Q: The target is a thioesterase from unclassified Rhodospirillaceae: MSTTDHPTRSAFKWFIDLQSRWEDNDAYGHINNVVYYSWFDTAVNRFLVDNGLLDYKNDDSYGIIIESKCTFLKEFTYPDVAQAGLKLQRLGNSSVTYDIGLFHVGDETPAAIGYLVHVYVGATDRKPCPVPDRVRQGVERLQ
The starting minibinder is: GLLIIIIMALVRHKDGTWYLEQRAYYYDVDGDDSDEKYLDFALKKFRKAYKDYEYIIISIKVLN

Co-folded model of the target and the binder:
Amino acid sequence: MSTTDHPTRSAFKWFIDLQSRWEDNDAYGHINNVVYYSWFDTAVNRFLVDNGLLDYKNDDSYGIIIESKCTFLKEFTYPDVAQAGLKLQRLGNSSVTYDIGLFHVGDETPAAIGYLVHVYVGATDRKPCPVPDRVRQGVERLQ
Amino acid sequence: GLLIIIIMALVRHKDGTWYLEQRAYYYDVDGDDSDEKYLDFALKKFRKAYKDYEYIIISIKVLN
């Protein structure tokens, strides 16, 4: 049964549409659950790129993903569009955790809910380092 | 290289509802790491995350 414990669409501050692909369907016509980690990763990185917070060629540091979690509530099937919403869960010294909700077009309740954790590392030494000031400021729009 | 260990489980939340949940853990394999090392890494993190929950692990998949 649907619960009121999950955030609704209005809780999320930035959205991107993710088009499902034929190759992502499983034998039963539903998007394979494994695909969802890629959707979370894509949503976060598109936010960063679109907001000028990620430039692989010039950045001295970057966020590497260390963990994600997804709770499945409703299914997607090809050719559904998953509308991915982001909000900021936690901003640490060296880490950023994004809350992510996936929504069917027109739905206020999520089809999936979860989070993704970045740890910032130096581009050269690969050691944990502070979240850059521009990223720290840029993710404020997800509050 | 970078491995992704995906653990799928049924997890009983505090309201008694069972949800299908998936966790992905990212492991940077050094050239001589054994399969046992990265699986143990992911399972330790998984068990810690769910230490206060009932769960049934359904599958563990490794992607590269």
């Amino acid at each position: 049964m649907s619960t009121t414990d999950h955030p609704t669409r209005s809780a999320f501050k930035w959205f991107i549409d993710l088009q499902s692909r034929w190759e992502d369907n499983d034998a039963y016509g539903h998007i394979n659950n494994v695909v969802y980690y890629s959707w979370f990763d894509t949503a976060v990185n598109r936010f960063l790129v679109d907001n000028g917070l990620l430039d692989y060629k010039n950045d001295d540091s970057y966020g590497i993903i260390i963990e994600s979690k997804c709770t499945f509530l409703k299914e997607f099937t090809y050719p559904d569009v998953a509308q991915a919403g982001l909000k900021l869960q936690r901003l640490g010294n060296s880490s950023v955790t994004y809350d992510i909700g996936l929504f069917h077009v027109g739905d206020e309740t999520p089809a999936a809910i979860g989070y993704l954790v970045h740890v910032y590392v130096g581009a050269t030494d690969r050691k944990p380092c502070p979240v850059p000031d521009r990223v720290r400021q840029g993710v404020e729009r997800l509050q | 290289g970078l491995l992704i260990i995906i653990i799928m489980a049924l997890v009983r939340h505090k309201d008694g509802t069972w949800y299908l949940e998936q966790r992905a853990y990212y492991y940077d394999v050094d050239g001589d790491d054994s399969d046992e090392k990265y699986l143990d890494f992911a399972l330790k993190k998984f068990r810690k995350a769910y230490k206060d929950y009932e769960y049934i692990i359904i599958s563990i998949k490794v992607l590269n």

A: Every structure and binding outcome discussed here is a computed prediction, not a measurement.

Q: In the first round, how does Y19S+E21Y+A49N change affinity for the target?

A: It is predicted to lower it greatly. In the starting design, binder Tyr19 rests against target His6, Thr71 and Leu73, while binder Glu21 forms a salt bridge with target Lys69. Losing that ring and charge may explain why the variant has no reliable placement.

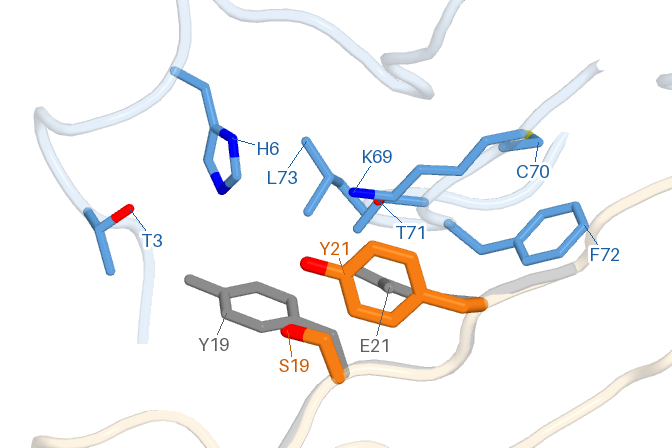
Y19S+E21Y overlaid on the earlier pose near target His6, Lys69 and Thr71, with old side chains gray, new ones orange and target residues blue. These views use one predicted model apiece and draw its polar contacts as dashes; a bond that most other predictions lack is treated as absent in the text.

Q: What is the expected binding outcome of E21F+A24P+L63Y?

A: Much weaker predicted binding, with no clear docking position. The salt bridge goes again. Binder Ala24 also pairs its backbone with target Ser68, and proline, lacking an amide hydrogen, could disrupt that pairing.

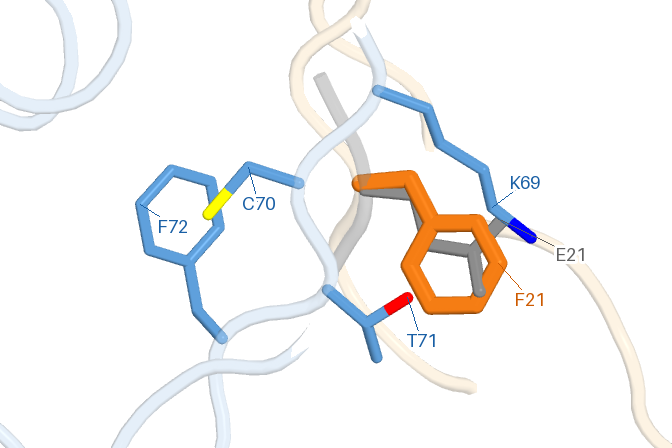
E21F overlaid on the earlier pose near target Lys69 and Thr71.

Q: Evaluate E21Y+R23K+D28E: better binder, worse or equivalent?

A: A far worse binder in the prediction, which cannot place it reliably. R23K and D28E preserve charge, so the likelier culprit is losing binder Glu21's bonds to target Lys69 and Thr71.

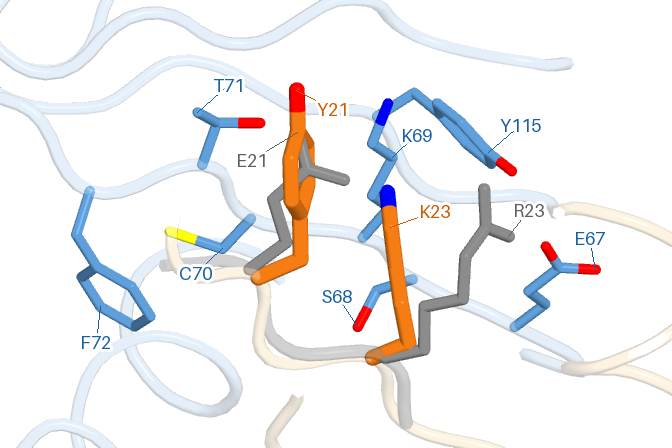
R23K+E21Y overlaid on the earlier pose near target Glu67, Lys69 and Tyr115.

Q: Does I5V+L20K+A24N damage binding?

A: It doesn't; predicted binding improves, and this becomes the current lead. Binder positions 20 and 24 keep their backbone hydrogen bonds to target Phe72 and Ser68, and position 5 has no steady contact. Binder Met8 gains packing against target Phe72, while binder Ile4 leaves target Tyr37. These shifts don't clearly explain the gain.

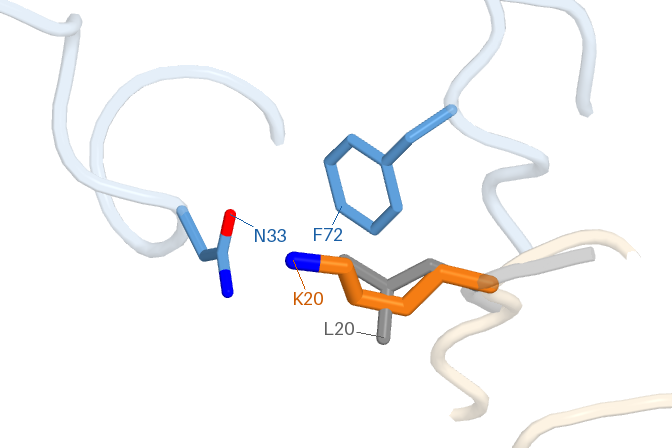
L20K beside target Asn33 and Phe72.

Q: Is it correct that K14E+E21S+Y25E outperforms the current lead?

A: No; it is predicted to underperform badly, with no settled pose. Serine cannot replace the salt bridge to target Lys69, and Y25E puts an acid where the binder's ring lay against target Glu67, probably causing repulsion.

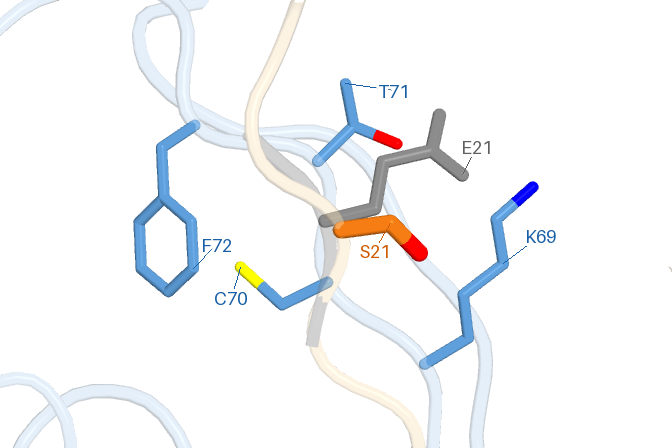
E21S overlaid on the earlier pose near target Lys69 and Thr71.

Q: Does H13M+D15E+Y25T weaken or strengthen the binder's grip?

A: It sharply weakens the modelled grip. Binder positions 13 and 15 let go of the target's N-terminal region, including a hydrogen bond to Thr4. Binder Thr25 only grazes target Ile66, whereas tyrosine lay against target Glu67. New contacts elsewhere apparently cannot compensate.

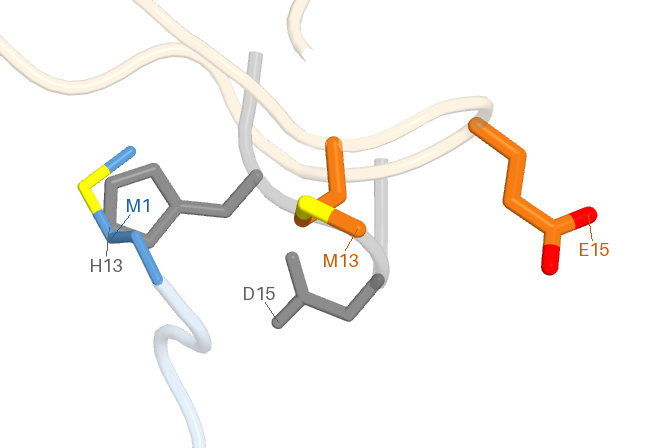
D15E+H13M near target Met1, with the old binder overlaid on the new pose.

Q: How does A9S+R23I change affinity?

A: It raises predicted affinity, and both swaps join the current lead. Binder Arg23 bonded to target Glu67 and Tyr115 but sat near the positive target Lys69. Isoleucine lies against both Glu67 and Lys69, plausibly covering their hydrocarbon stems without repulsion. Binder His13 also gains a hydrogen bond to target His6. Binder Ser9 makes no steady contact, though it could contribute indirectly.

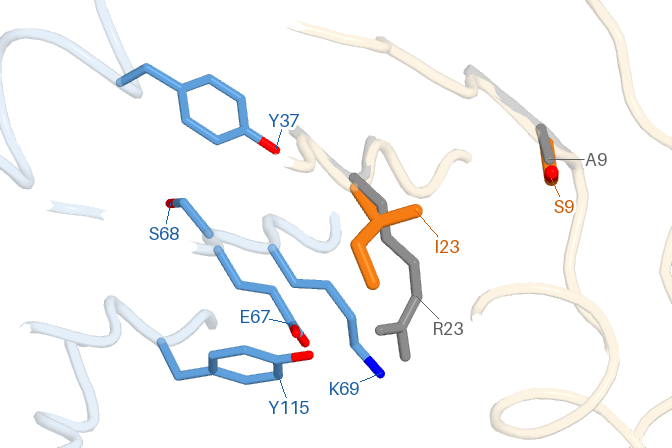
R23I+A9S with target Tyr37, Glu67, Lys69 and Tyr115.

Q: What outcome is expected from M8P+R12K+T17K?

A: Improved binding is expected, making this the current lead. The contacts don't explain why: none of the new residues steadily touches the target, and binder positions 8 and 22 lose their packing against target Phe72. Binder Asp15 does settle against target Asp5, but their charges are alike.

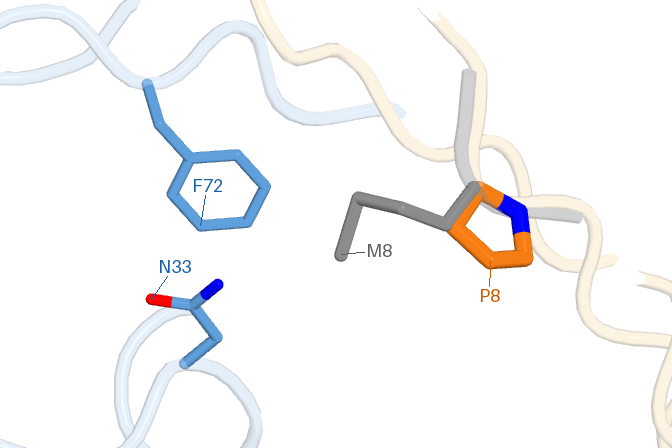
M8P with target Asn33 and Phe72.

Q: Is K20L+E21Q+N64Q better, worse or equivalent?

A: A worse binder, as computed. Binder Leu20 keeps the contacts with target Phe72, and position 64 stays off the interface. Binder Gln21 still touches target Lys69 and Thr71 but loses the salt bridge and hydrogen bond, suggesting that glutamate's shape alone is insufficient.

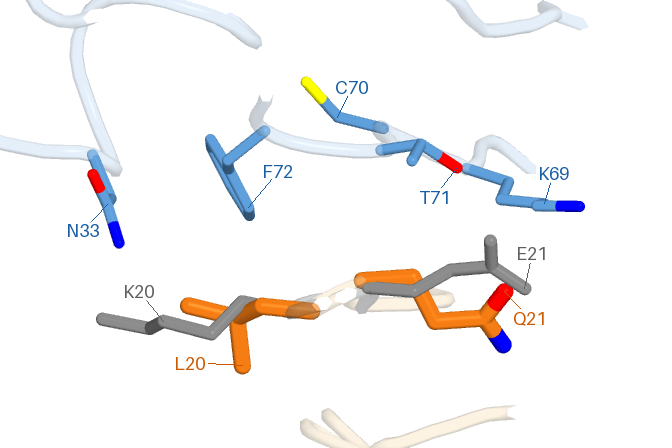
E21Q+K20L beside target Lys69, Thr71 and Phe72.

Q: Assess whether Y19N+K20D+Q22D damages binding.

A: It does; predicted binding suffers severely, and no dependable pose emerges. The binder loses Tyr19's ring, while positions 20 and 22, which pair with target Phe72 and Cys70, become aspartates. Aspartate is a poor strand former and may undermine that pairing.

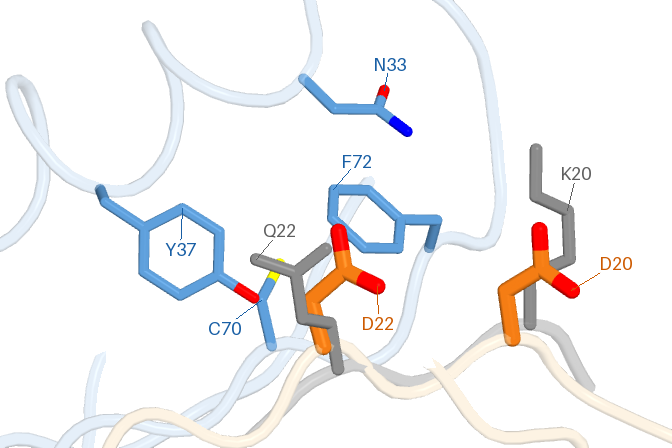
K20D+Q22D overlaid on the earlier pose near target Tyr37, Cys70 and Phe72.

Q: Does K20L+D35V+K48E outperform the current lead?

A: No; predicted performance is on par, so the lead stays. Binder Leu20 meets target Phe72 just as lysine does, and the helix swaps make no steady contact. Binder Asp15 leaves target Asp5 at no apparent cost.

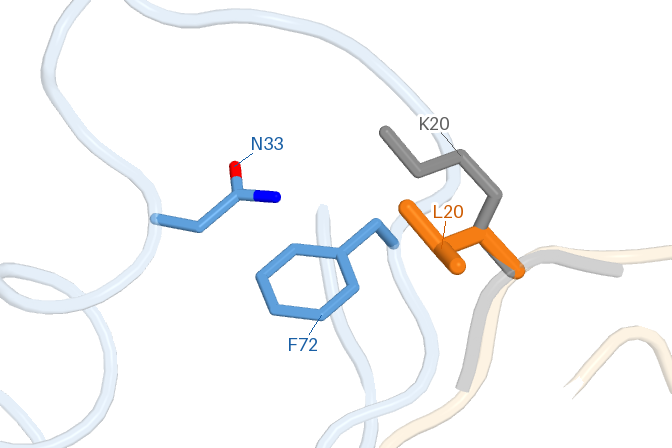
K20L beside target Asn33 and Phe72.

Q: Does K14E+K20H+E21N loosen or tighten the grip?

A: It is predicted to loosen it. Binder His20 keeps hold of target Phe72, and binder Glu14 adds hydrogen bonds to target Ser2 and Asp5, though near the latter's negative charge. Binder Asn21 still bonds to target Thr71 but loses target Lys69, which may outweigh those additions.

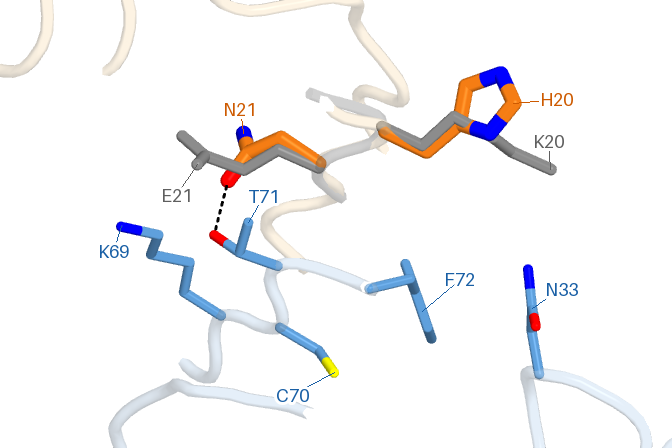
E21N+K20H beside target Lys69, Thr71 and Phe72.

Q: How does H13T+Y50F affect affinity?

A: Computed affinity falls steeply. Binder His13 nestles against target Asp5 and Thr71 and hydrogen-bonds to target His6, whereas the smaller threonine only brushes Asp5 and His6. That seems the main loss, although Y50F also removes a faint contact with target Lys69.

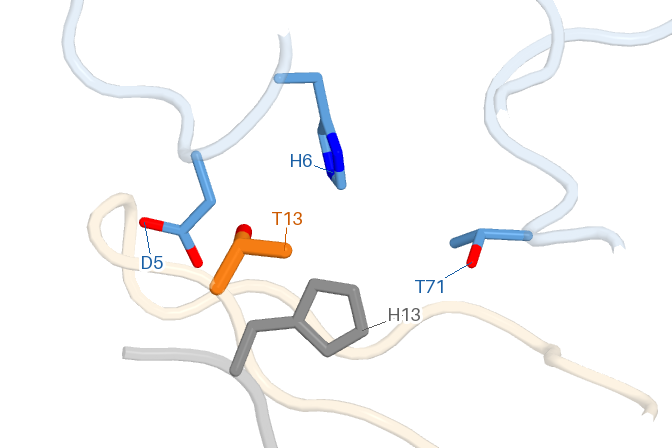
H13T beside target Asp5, His6 and Thr71.

Q: What is the expected result of D15A+K17R+E21D?

A: Greatly diminished binding is expected, and the placement is uncertain. Aspartate keeps the charge at binder position 21 but may be too short to reach both target Lys69 and Thr71. The accompanying swaps could share the blame.

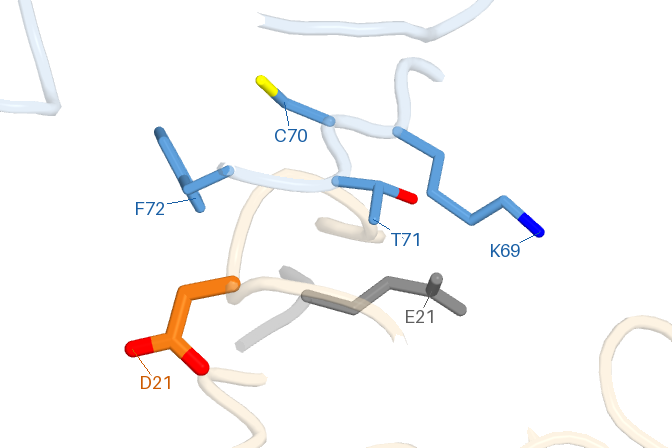
E21D overlaid on the earlier pose near target Lys69 and Thr71.

Q: Evaluate H13I+E21M+I23V: better, worse or equivalent?

A: Far worse, by prediction. Binder Ile13 touches target His6 without a hydrogen bond, and binder Met21 touches target Lys69 without a salt bridge. Binder Val23 no longer reaches target Glu67. Nonpolar contact seems a poor substitute for the polar bonds at 13 and 21.

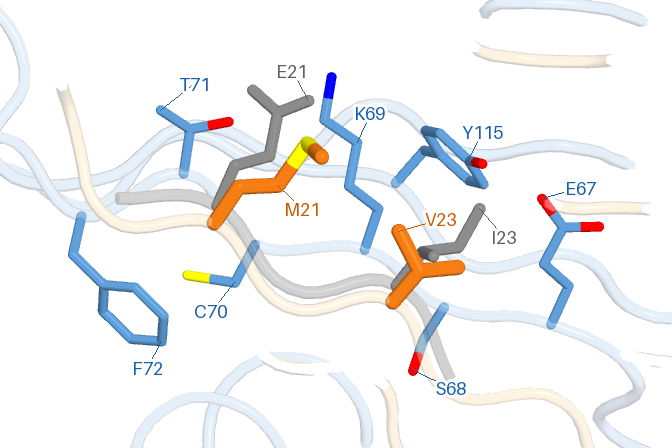
E21M+I23V beside target Glu67, Lys69 and Thr71.

Q: Does K20L+G31P+I56E harm binding?

A: It doesn't; modelled binding is stable, and the current lead is retained. Leucine again preserves the backbone bond and packing with target Phe72, while binder positions 31 and 56 lie outside the interface.

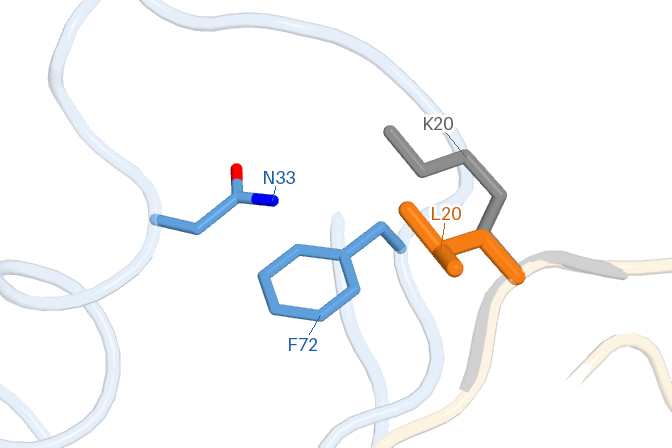
K20L with target Asn33 and Phe72.

Q: Is it correct that D15E+Y19R+K45Q beats the current lead?

A: No; it is predicted to underperform. Binder Arg19 still lies against target Thr71 and Leu73 but misses His6, and binder Glu15 leaves target Asp5. K45Q removes the salt bridge from the binder's helix to target Glu67. This round cannot separate those losses.

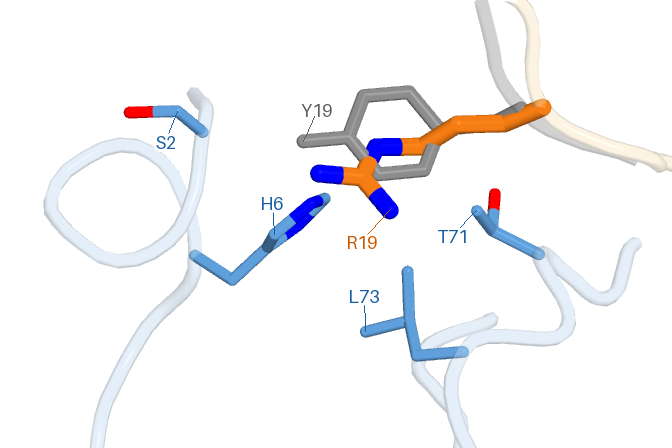
Y19R with target His6, Thr71 and Leu73.

Q: Does K14R+K20M+Y25E weaken or strengthen the grip?

A: It greatly weakens the predicted grip, leaving no trustworthy pose. Binder Lys14 only skims target Asp5, and position 20 accepts nonpolar leucine, so suspicion falls on Y25E, which again introduces an acid near target Glu67.

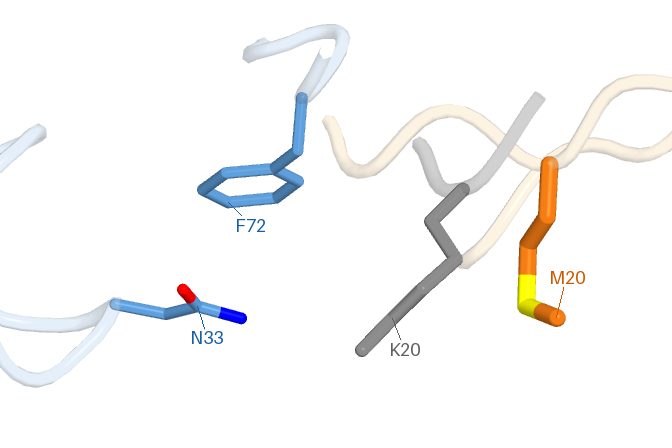
K20M overlaid on the earlier pose near target Asn33 and Phe72.

Q: How does K20E+K45M change affinity?

A: It lowers predicted affinity drastically, with no convincing placement. Methionine cannot keep binder Lys45's salt bridge to target Glu67, and an acid may be unwelcome beside target Phe72. Either swap or both could be responsible.

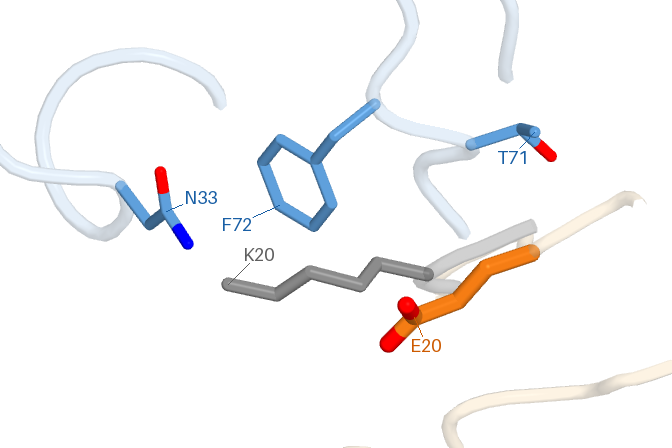
K20E overlaid on the earlier pose near target Asn33, Thr71 and Phe72.

Q: Which design comes out best overall?

A: The one carrying I5V+L20K+A24N, A9S+R23I and M8P+R12K+T17K. It is predicted to bind far better than the start, with a confidently modelled interface. Its sequence is: GLLIVIIPSLVKHKDGKWYKEQINYYYDVDGDDSDEKYLDFALKKFRKAYKDYEYIIISIKVLN

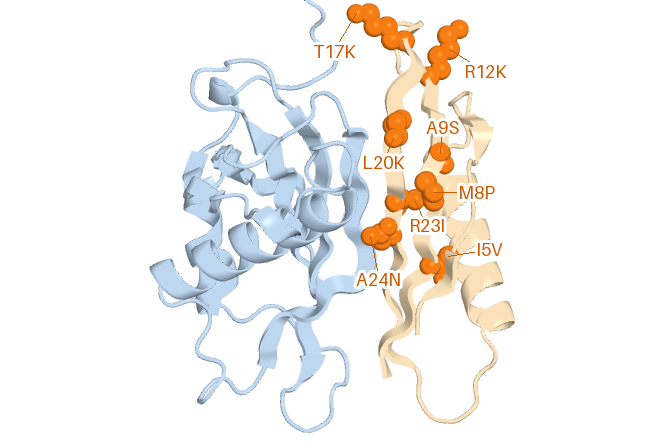
The final complex, with the target pale blue, the binder pale orange and side chains that differ from the start as orange spheres.

Q: What does this target want from a binder?

A: The predictions favor a strand that pairs with the target's own, joining binder positions 20, 22, 24 and 26 through backbone hydrogen bonds to target Phe72, Cys70, Ser68 and Ile66. Binder Gln22 and Asn24 also rest on target Tyr37, and binder Tyr26 covers target Ile65 through Glu67.

Among side chains, the best-supported preference is glutamate at binder position 21, bonding to target Lys69 and Thr71. Every variant replacing it fares worse. The predictions also favor binder His13 and Tyr19 around target His6 and Thr71, and nonpolar Ile23 across target Glu67 and Lys69. Target Glu67 is further met by the ring of binder Tyr25 and the positive charge of binder Lys45, while binder Asp28 pairs with target Arg126. Binder position 20 accepts lysine or leucine.

They disfavor acids at binder positions 20, 22 and 25, proline at 24, and shortening or neutralizing Glu21. Because every round combines swaps, each single-position preference remains an inference.